Designing a nanobody against a Flavobacteriaceae endonuclease

The target is an endonuclease from Flavobacteriaceae, possibly a single domain of the full protein. The site combines a helical stretch, neighbouring strands and loops, including the N-terminus. The binder is a nanobody of 118 residues.

Target sequence: MKKSHVYFMTNKNNTVIYIGVTANLLKRVYEHKTKKYKSAFTSKYNCDKLVYFEEYSDITQAITREKQLKAGNRKKRKV

Starting binder sequence: QVQLQESGGGLVQPGGSLRLSCIASGRTSSIIAIGWFRQVPGKERTFVSGIRWSGDTTYYVNSVKGRFTISRDRAKNTVYLQMNSLKPEDTAVYYCAALALGAPSAYWGQGTQVTVSS

Predicted structure:
């Protein structure tokens, strides 16, 4: 059974945080690191460092967690 | 800070098999996954397979499912890619990649050539 992840990417100075969900963490993080999608947030803000992840057996659980984390992030709290 | 060394590439006929190895060294305690990408001349590197360093989670691109098997030996810091039922479209340079927590750069090996031709 495939696992899904909520993950955090950040820039060199840890001042910009991207929160994402994926079913393939290695592939997705390397897409960020190589700037495969030039217009993506992580390409524009150089968020190429993986600093955190959580593992879930169900993608729906990971999506729910992502939404919770994005709501908390707006309150300027660190994860 | 992490060095990767691939081996096991070569020339095989269609339907043949090869086993690639990737040995990780250096600051390996932060590695959370190791996997394989491949590249044909003039194209971007594309994902092939990956394995979590902890647990049993493995990943495959659809075109290799059922033919390729990724495994690891944590004691040797080594990841293997067993490639069976090889096809000409599997011809590429295969690169090992390591995903490390907190790493600012991508970690790649030097690549090993796999050629499948009659």
């Amino acid at each position: 059974m495939k696992k899904s992840h909520v993950y955090f990417m950040t820039n060199k100075n840890n001042t910009v945080i991207y929160i994402g969900v994926t079913a393939n963490l290695l592939k997705r993080v390397y897409e960020h690191k190589t700037k495969k999608y030039k217009s993506a947030f992580t390409s524009k803000y150089n968020c190429d460092k993986l600093v955190y992840f959580e593992e879930y057996s169900d993608i729906t659980q990971a999506i729910t967690r992502e939404k919770q984390l994005k709501a908390g992030n707006r309150k300027k709290r660190k994860v | 800070q992490v060095q990767l060394q691939e081996s096991g590439g070569g020339l095989v006929q269609p339907g043949g098999s090869l086993r690639l190895s990737c040995i990780a060294s250096g600051r390996t305690s932060s590695i959370i996954a190791i996997g394989w990408f491949r590249q044909v001349p003039g194209k971007e590197r594309t994902f092939v397979s990956g394995i979590r360093w902890s647990g049993d989670t493995t990943y495959y691109v659809n075109s290799v499912k059922g033919r390729f098997t990724i495994s690891r030996d944590r004691a040797k810091n080594t990841v293997y890619l067993q490639m069976n039922s090889l096809k000409p479209e599997d011809t590429a340079v295969y690169y090992c990649a390591a995903l490390a927590l907190g790493a600012p750069s991508a970690y790649w090996g030097q690549g090993t050539q796999v050629t499948v031709s009659s």

Numbering runs sequentially along each chain, without an antibody numbering scheme. Every structure and binding effect here is computed, not measured. Each step edits the binder and is compared with the current lead, the best design so far.

Step 1. Is a variant with Y to N at position 59 and S to G at position 105 worth pursuing? Prediction: yes, it binds better. In CDR2, N59 keeps the tyrosine's packing on target N24 and adds a hydrogen bond to the A23 backbone. In CDR3, G105 keeps a backbone bond to target K33 and gains another to D48. Binder R52 loses its bond to target H5. Neither edit can be credited alone, and both carry forward.

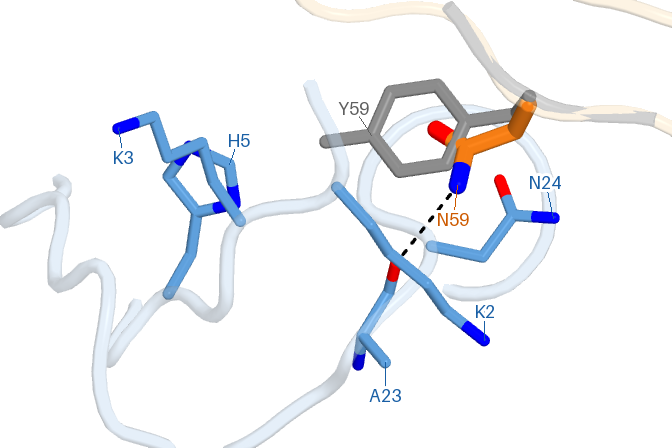
Y to N at position 59 near target A23 and N24, with the old side chain gray, the new one orange and target residues blue. Throughout, dashed lines are the polar contacts of just the one model drawn; the text goes by what most predictions agree on, which may be fewer bonds.

Step 2. Do L to V at position 101 and G to L at position 102 tighten or loosen binding? Prediction: they loosen it greatly, and no reliable pose emerges. In the lead, these CDR3 residues meet a target strand: L101 packs on L50, V51 and F53, while G102 pairs backbones with L50. Valine may be too short, though the edits are not separated.

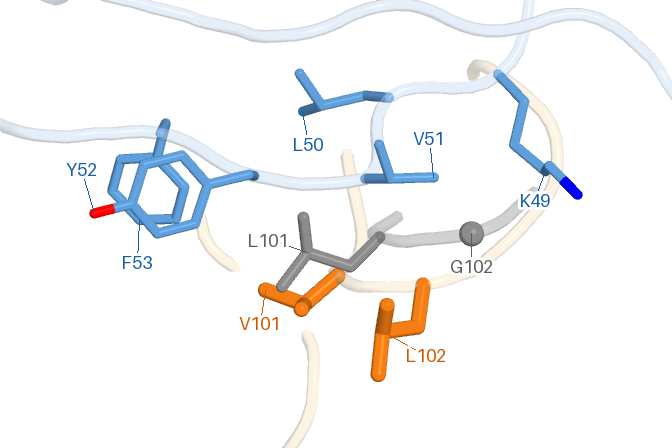
L to V at position 101 and G to L at position 102, beside target L50, V51 and F53.

Step 3. Can L to H at position 99 out-bind the current lead? Prediction: no, it falls far short, with no dependable placement. L99 in CDR3 nestles among target L25, L26, V29 and L50. A polar ring probably suits this hydrophobic pocket poorly.

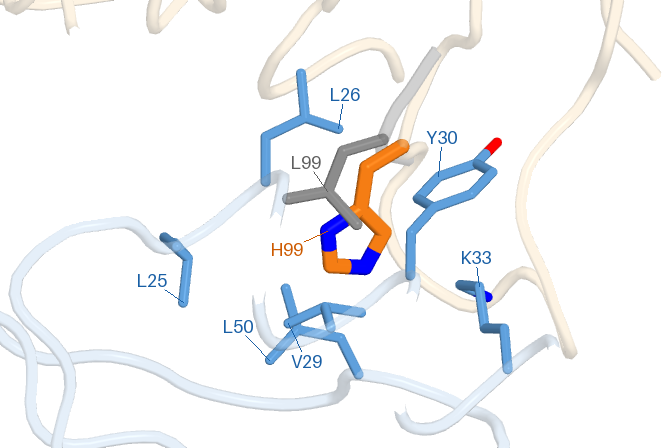
L to H at position 99, overlaid on the earlier pose among target L25, L26, V29 and L50.

Step 4. Is G to R at position 105 worth pursuing? Prediction: no, it binds worse. The backbone bond to target K33 survives, but the one to D48 disappears. Serine lacked it too, suggesting that glycine's flexibility lets the loop reach D48.

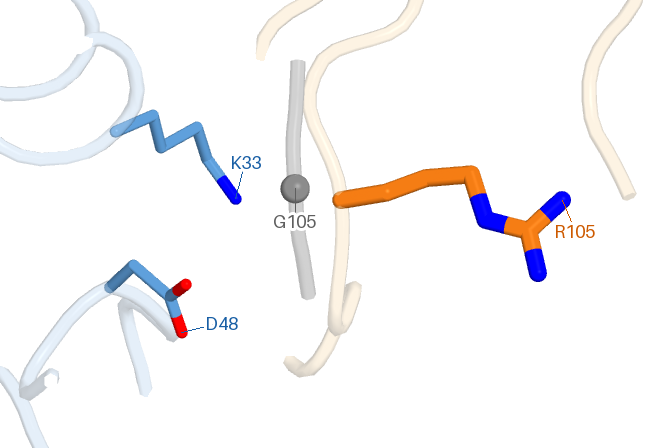
G to R at position 105, with target K33 and D48.

Step 5. Does G to I at position 35 bind more tightly or more loosely? Prediction: far more loosely, without a convincing pose. G35 in CDR1 only grazes target L26, and there may be no room for a branched side chain.

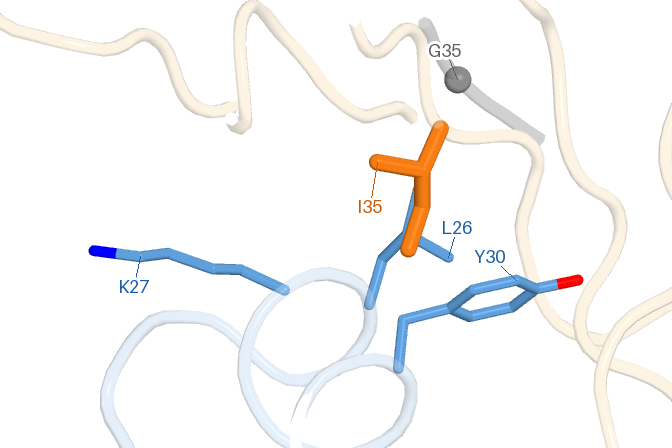
G to I at position 35, overlaid on the earlier pose near target L26, K27 and Y30.

Step 6. Can P to Y at position 104 beat the current lead? Prediction: no, it is much weaker. The CDR3 proline brushes target K33, D48 and K49, whereas tyrosine packs on D48 and K49. However, binder A97 and A98 lose hold of target Y30, and framework F37 replaces F47 against target L26. Removing the rigid proline may reshape the loop.

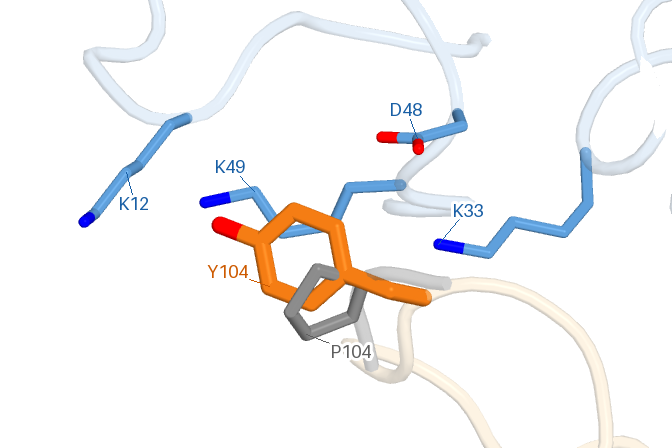
P to Y at position 104, with target K33, D48 and K49.

Step 7. Are I to M at position 32 and A to M at position 97 worth pursuing? Prediction: no, the pair binds far worse. M32 in CDR1 still packs on target F53, but M97 in CDR3 gives up alanine's packing on Y30 and merely skims L26. Binder A98 loses its bond to Y30, and the K33 contacts shift from A103 and G105 to P104 and A106. Bulk at 97 may displace the loop, although neither edit is isolated.

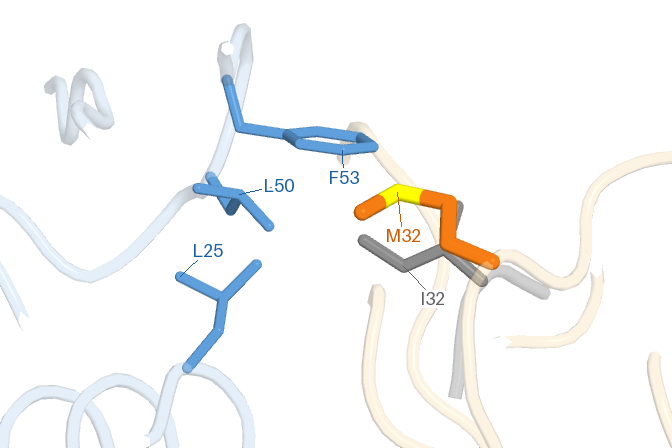
I to M at position 32, with target L25, L50 and F53.

Step 8. Does T to N at position 57 tighten or loosen binding? Prediction: it tightens it. Like threonine, this CDR2 asparagine packs on target K3, but it also hydrogen-bonds to the M1 backbone. Binder D56 now packs on M1, and T58 bonds to its backbone. The amide seems to help secure the target's N-terminus, and the edit joins the lead.

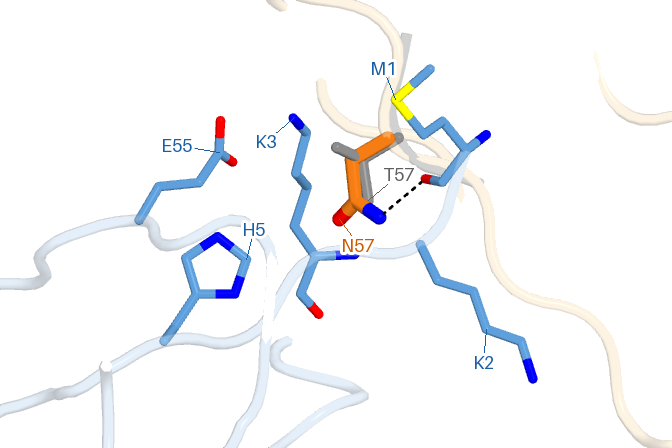
T to N at position 57, with target M1, K2 and K3.

Step 9. Can A to M at position 33 with A to P at position 103 out-bind the current lead? Prediction: no, it falls well short. M33 in CDR1 reaches target L25 and L26, where alanine made no lasting contact. P103 in CDR3 trades a backbone bond to target K33 for packing on K49. Binder G105 loses its bonds to K33 and D48, and new K33 contacts from P104 and A106 apparently fail to compensate.

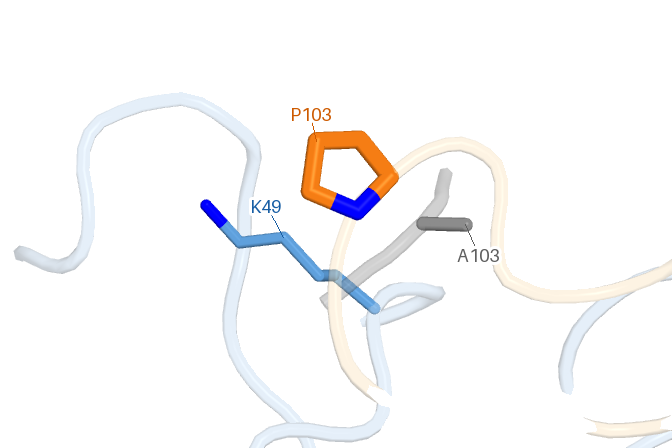
A to P at position 103, beside target K49.

Step 10. Is a variant with I to S at position 34 and P to L at position 104 worth pursuing? Prediction: no, it binds much worse. Position 34 in CDR1 hardly meets target L26 either way. L104 packs on target K49, but binder D56 and N57 lose contacts with M1. I34 normally faces a nanobody's core, so either edit might unsettle the loops.

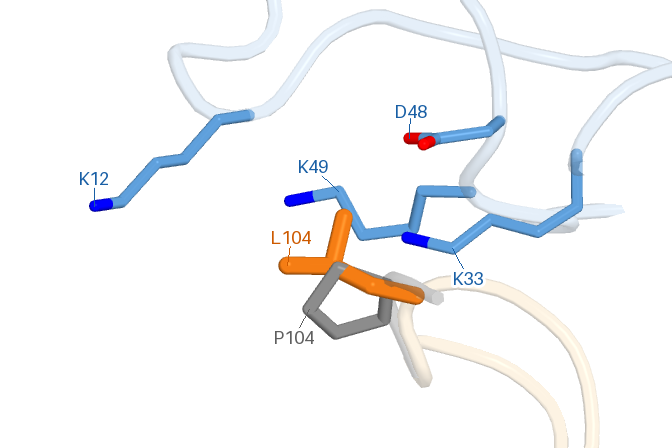
P to L at position 104, with target K33, D48 and K49.

Step 11. Do L to T at position 99 and L to F at position 101 strengthen or weaken binding? Prediction: they weaken it sharply, leaving the pose uncertain. Both leucines pack around target L50. Threonine probably underfills the pocket, while phenylalanine may crowd the strand.

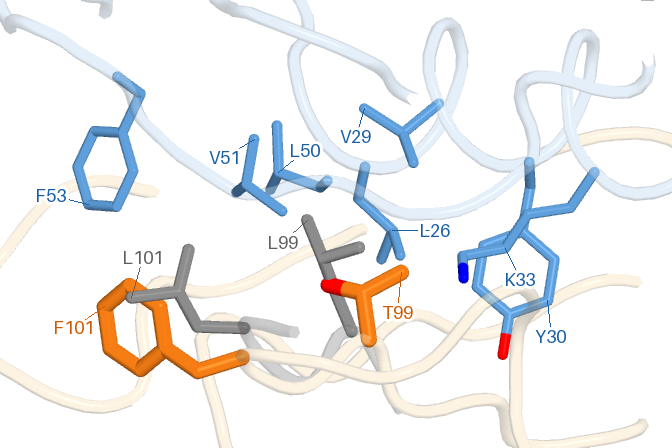
L to T at position 99 and L to F at position 101, overlaid on the earlier pose near target L26, L50 and F53.

Step 12. Can D to V at position 56 with L to W at position 101 overtake the current lead? Prediction: no, it trails badly and finds no reliable pose. D56 packs on target M1 and pairs backbones with it. Valine could disturb that turn, or tryptophan could be too large to replace leucine against V51 and F53.

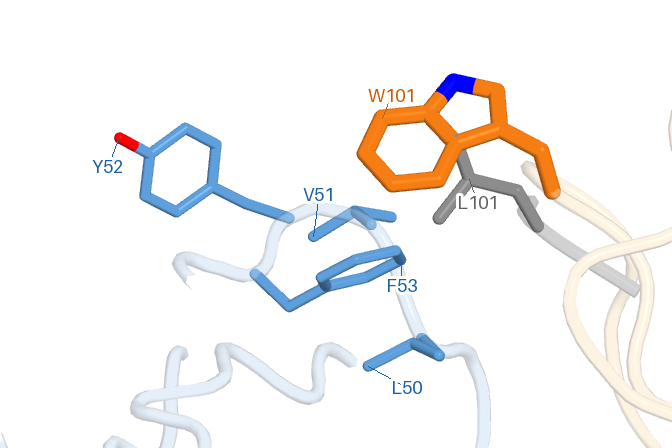
L to W at position 101, with target L50, V51 and F53.

Step 13. Are D to P at position 56 and L to S at position 99 worth pursuing? Prediction: no, binding is far worse, with no settled placement. Proline restricts the backbone that meets target M1, and small, polar serine likely leaves the L99 pocket unfilled. Either could be responsible.

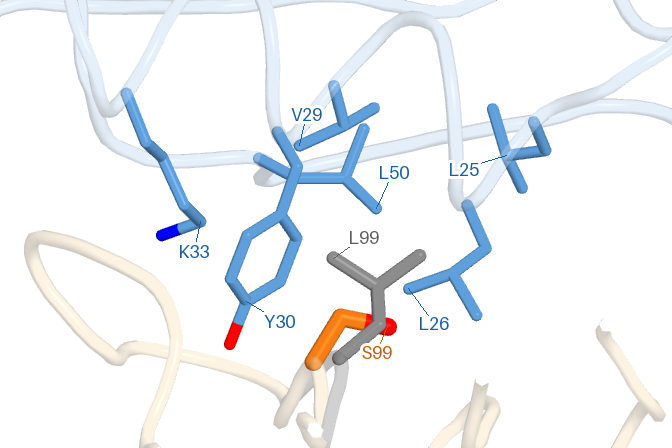
L to S at position 99, overlaid on the earlier pose among target L25, L26, V29 and L50.

Step 14. Does G to E at position 35 bind more tightly or more loosely? Prediction: much more loosely, and the model cannot place it confidently. Charged glutamate fares like hydrophobic isoleucine, which points to a lack of space beside target L26.

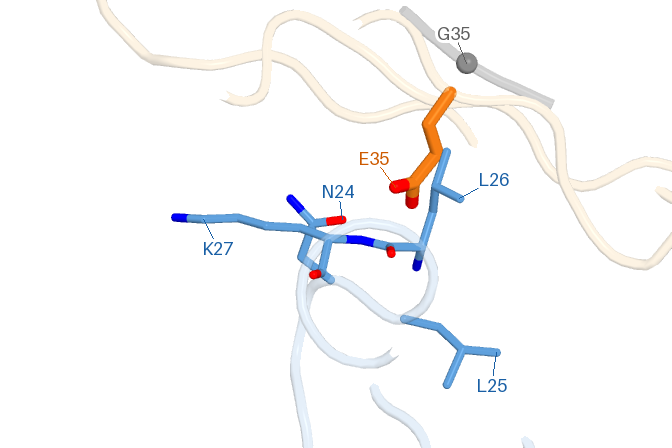
G to E at position 35, overlaid on the earlier pose near target L26 and K27.

Step 15. Can A to G at position 97 with L to M at position 99 out-bind the current lead? Prediction: no, it falls far short, without a trustworthy pose. Glycine removes the methyl that packs on target Y30. Methionine stays hydrophobic but lacks leucine's branched shape. Their separate effects are unknown.

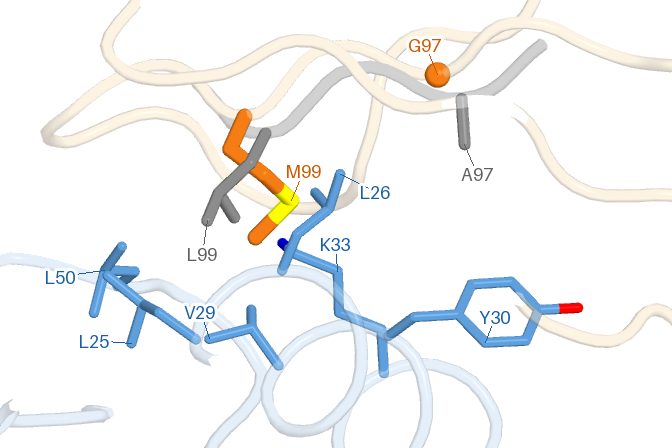
A to G at position 97 and L to M at position 99, with target L26, Y30 and L50.

Step 16. Is I to V at position 32 worth pursuing? Prediction: not for binding, which is about unchanged. Valine still packs on target F53, so isoleucine's extra carbon seems dispensable. The lead keeps I32.

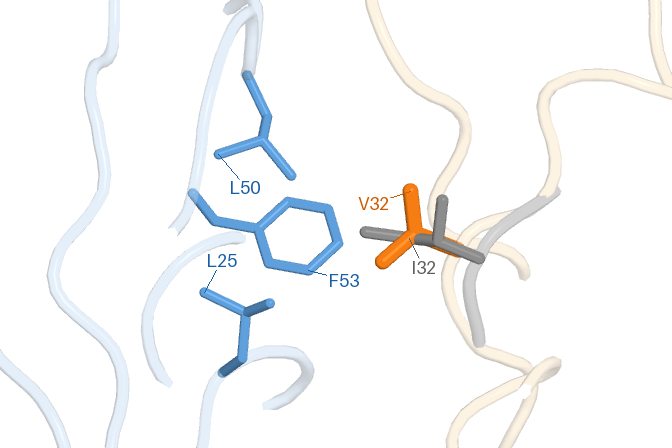
I to V at position 32, with target L25, L50 and F53.

Step 17. Do T to F at position 58 and L to Q at position 99 tighten or loosen binding? Prediction: they loosen it greatly, and no clear pose remains. Phenylalanine lacks the hydroxyl with which T58 bonds to the target M1 backbone, while glutamine brings polarity to the L99 pocket. Both plausibly hurt.

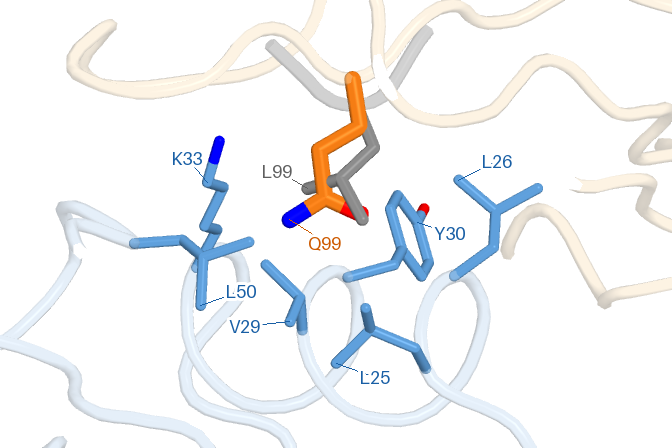
L to Q at position 99, among target L25, L26, V29 and L50.

Step 18. Can N to H at position 59 beat the current lead? Prediction: no, it is far weaker. Histidine packs on target N24 but, like the original tyrosine, misses the A23 backbone. Binder R52 regains its bond to target H5, yet D56 and T58 lose contacts with M1. A compact amide appears to seat CDR2 better than a ring.

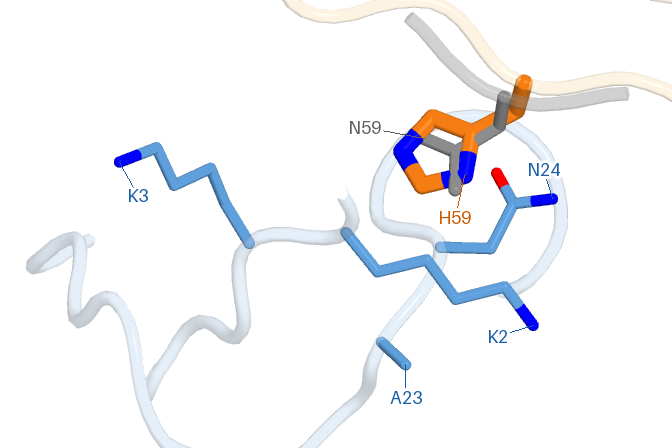
N to H at position 59, with target K2, K3, A23 and N24.

Step 19. Is G to F at position 102 worth pursuing? Prediction: not for binding, as it roughly ties. The backbone pairing with target L50 persists, and added packing on V51 brings no clear gain, so G102 stays. This tolerance of bulk hints that valine at 101 was the larger problem in step 2.

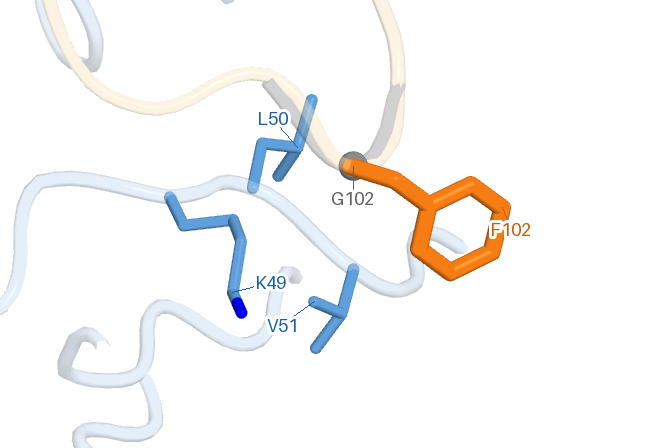
G to F at position 102, with target K49, L50 and V51.

The best design comes from step 8 and carries Y to N at position 59, S to G at position 105 and T to N at position 57. It has a confidently modelled interface and is predicted to bind far better than the start.

Final binder sequence: QVQLQESGGGLVQPGGSLRLSCIASGRTSSIIAIGWFRQVPGKERTFVSGIRWSGDNTNYVNSVKGRFTISRDRAKNTVYLQMNSLKPEDTAVYYCAALALGAPGAYWGQGTQVTVSS

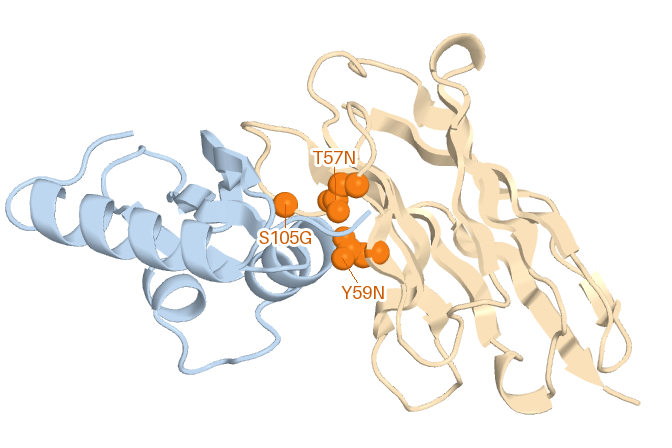
The whole final complex, with the target pale blue, the binder pale orange and side chains that differ from the start as orange spheres.

What does this target want from a binder? The predictions favor leucine at binder position 99, in the pocket of target L25, L26, V29 and L50, and at 101, against L50, V51 and F53, although 101 was only edited alongside other positions. Target Y30 is held by small A97 and A106, aromatic F37 and W108, and the backbones of A98 and Y107. Binder F47 covers target L26 and K27, while R52 forms a salt bridge with E55.

At the polar edges, the predictions favor asparagine at 57 and 59 to bond with the target backbone at M1 and A23, supported by D56 and T58. They also favor P104 and G105 in the loop facing K33 and D48. Position 32 accepts isoleucine or valine, and 102 accepts glycine or phenylalanine. They argue against polar residues at 99, bulk at 35, histidine at 59, and extra packing gained at the cost of backbone hydrogen bonds.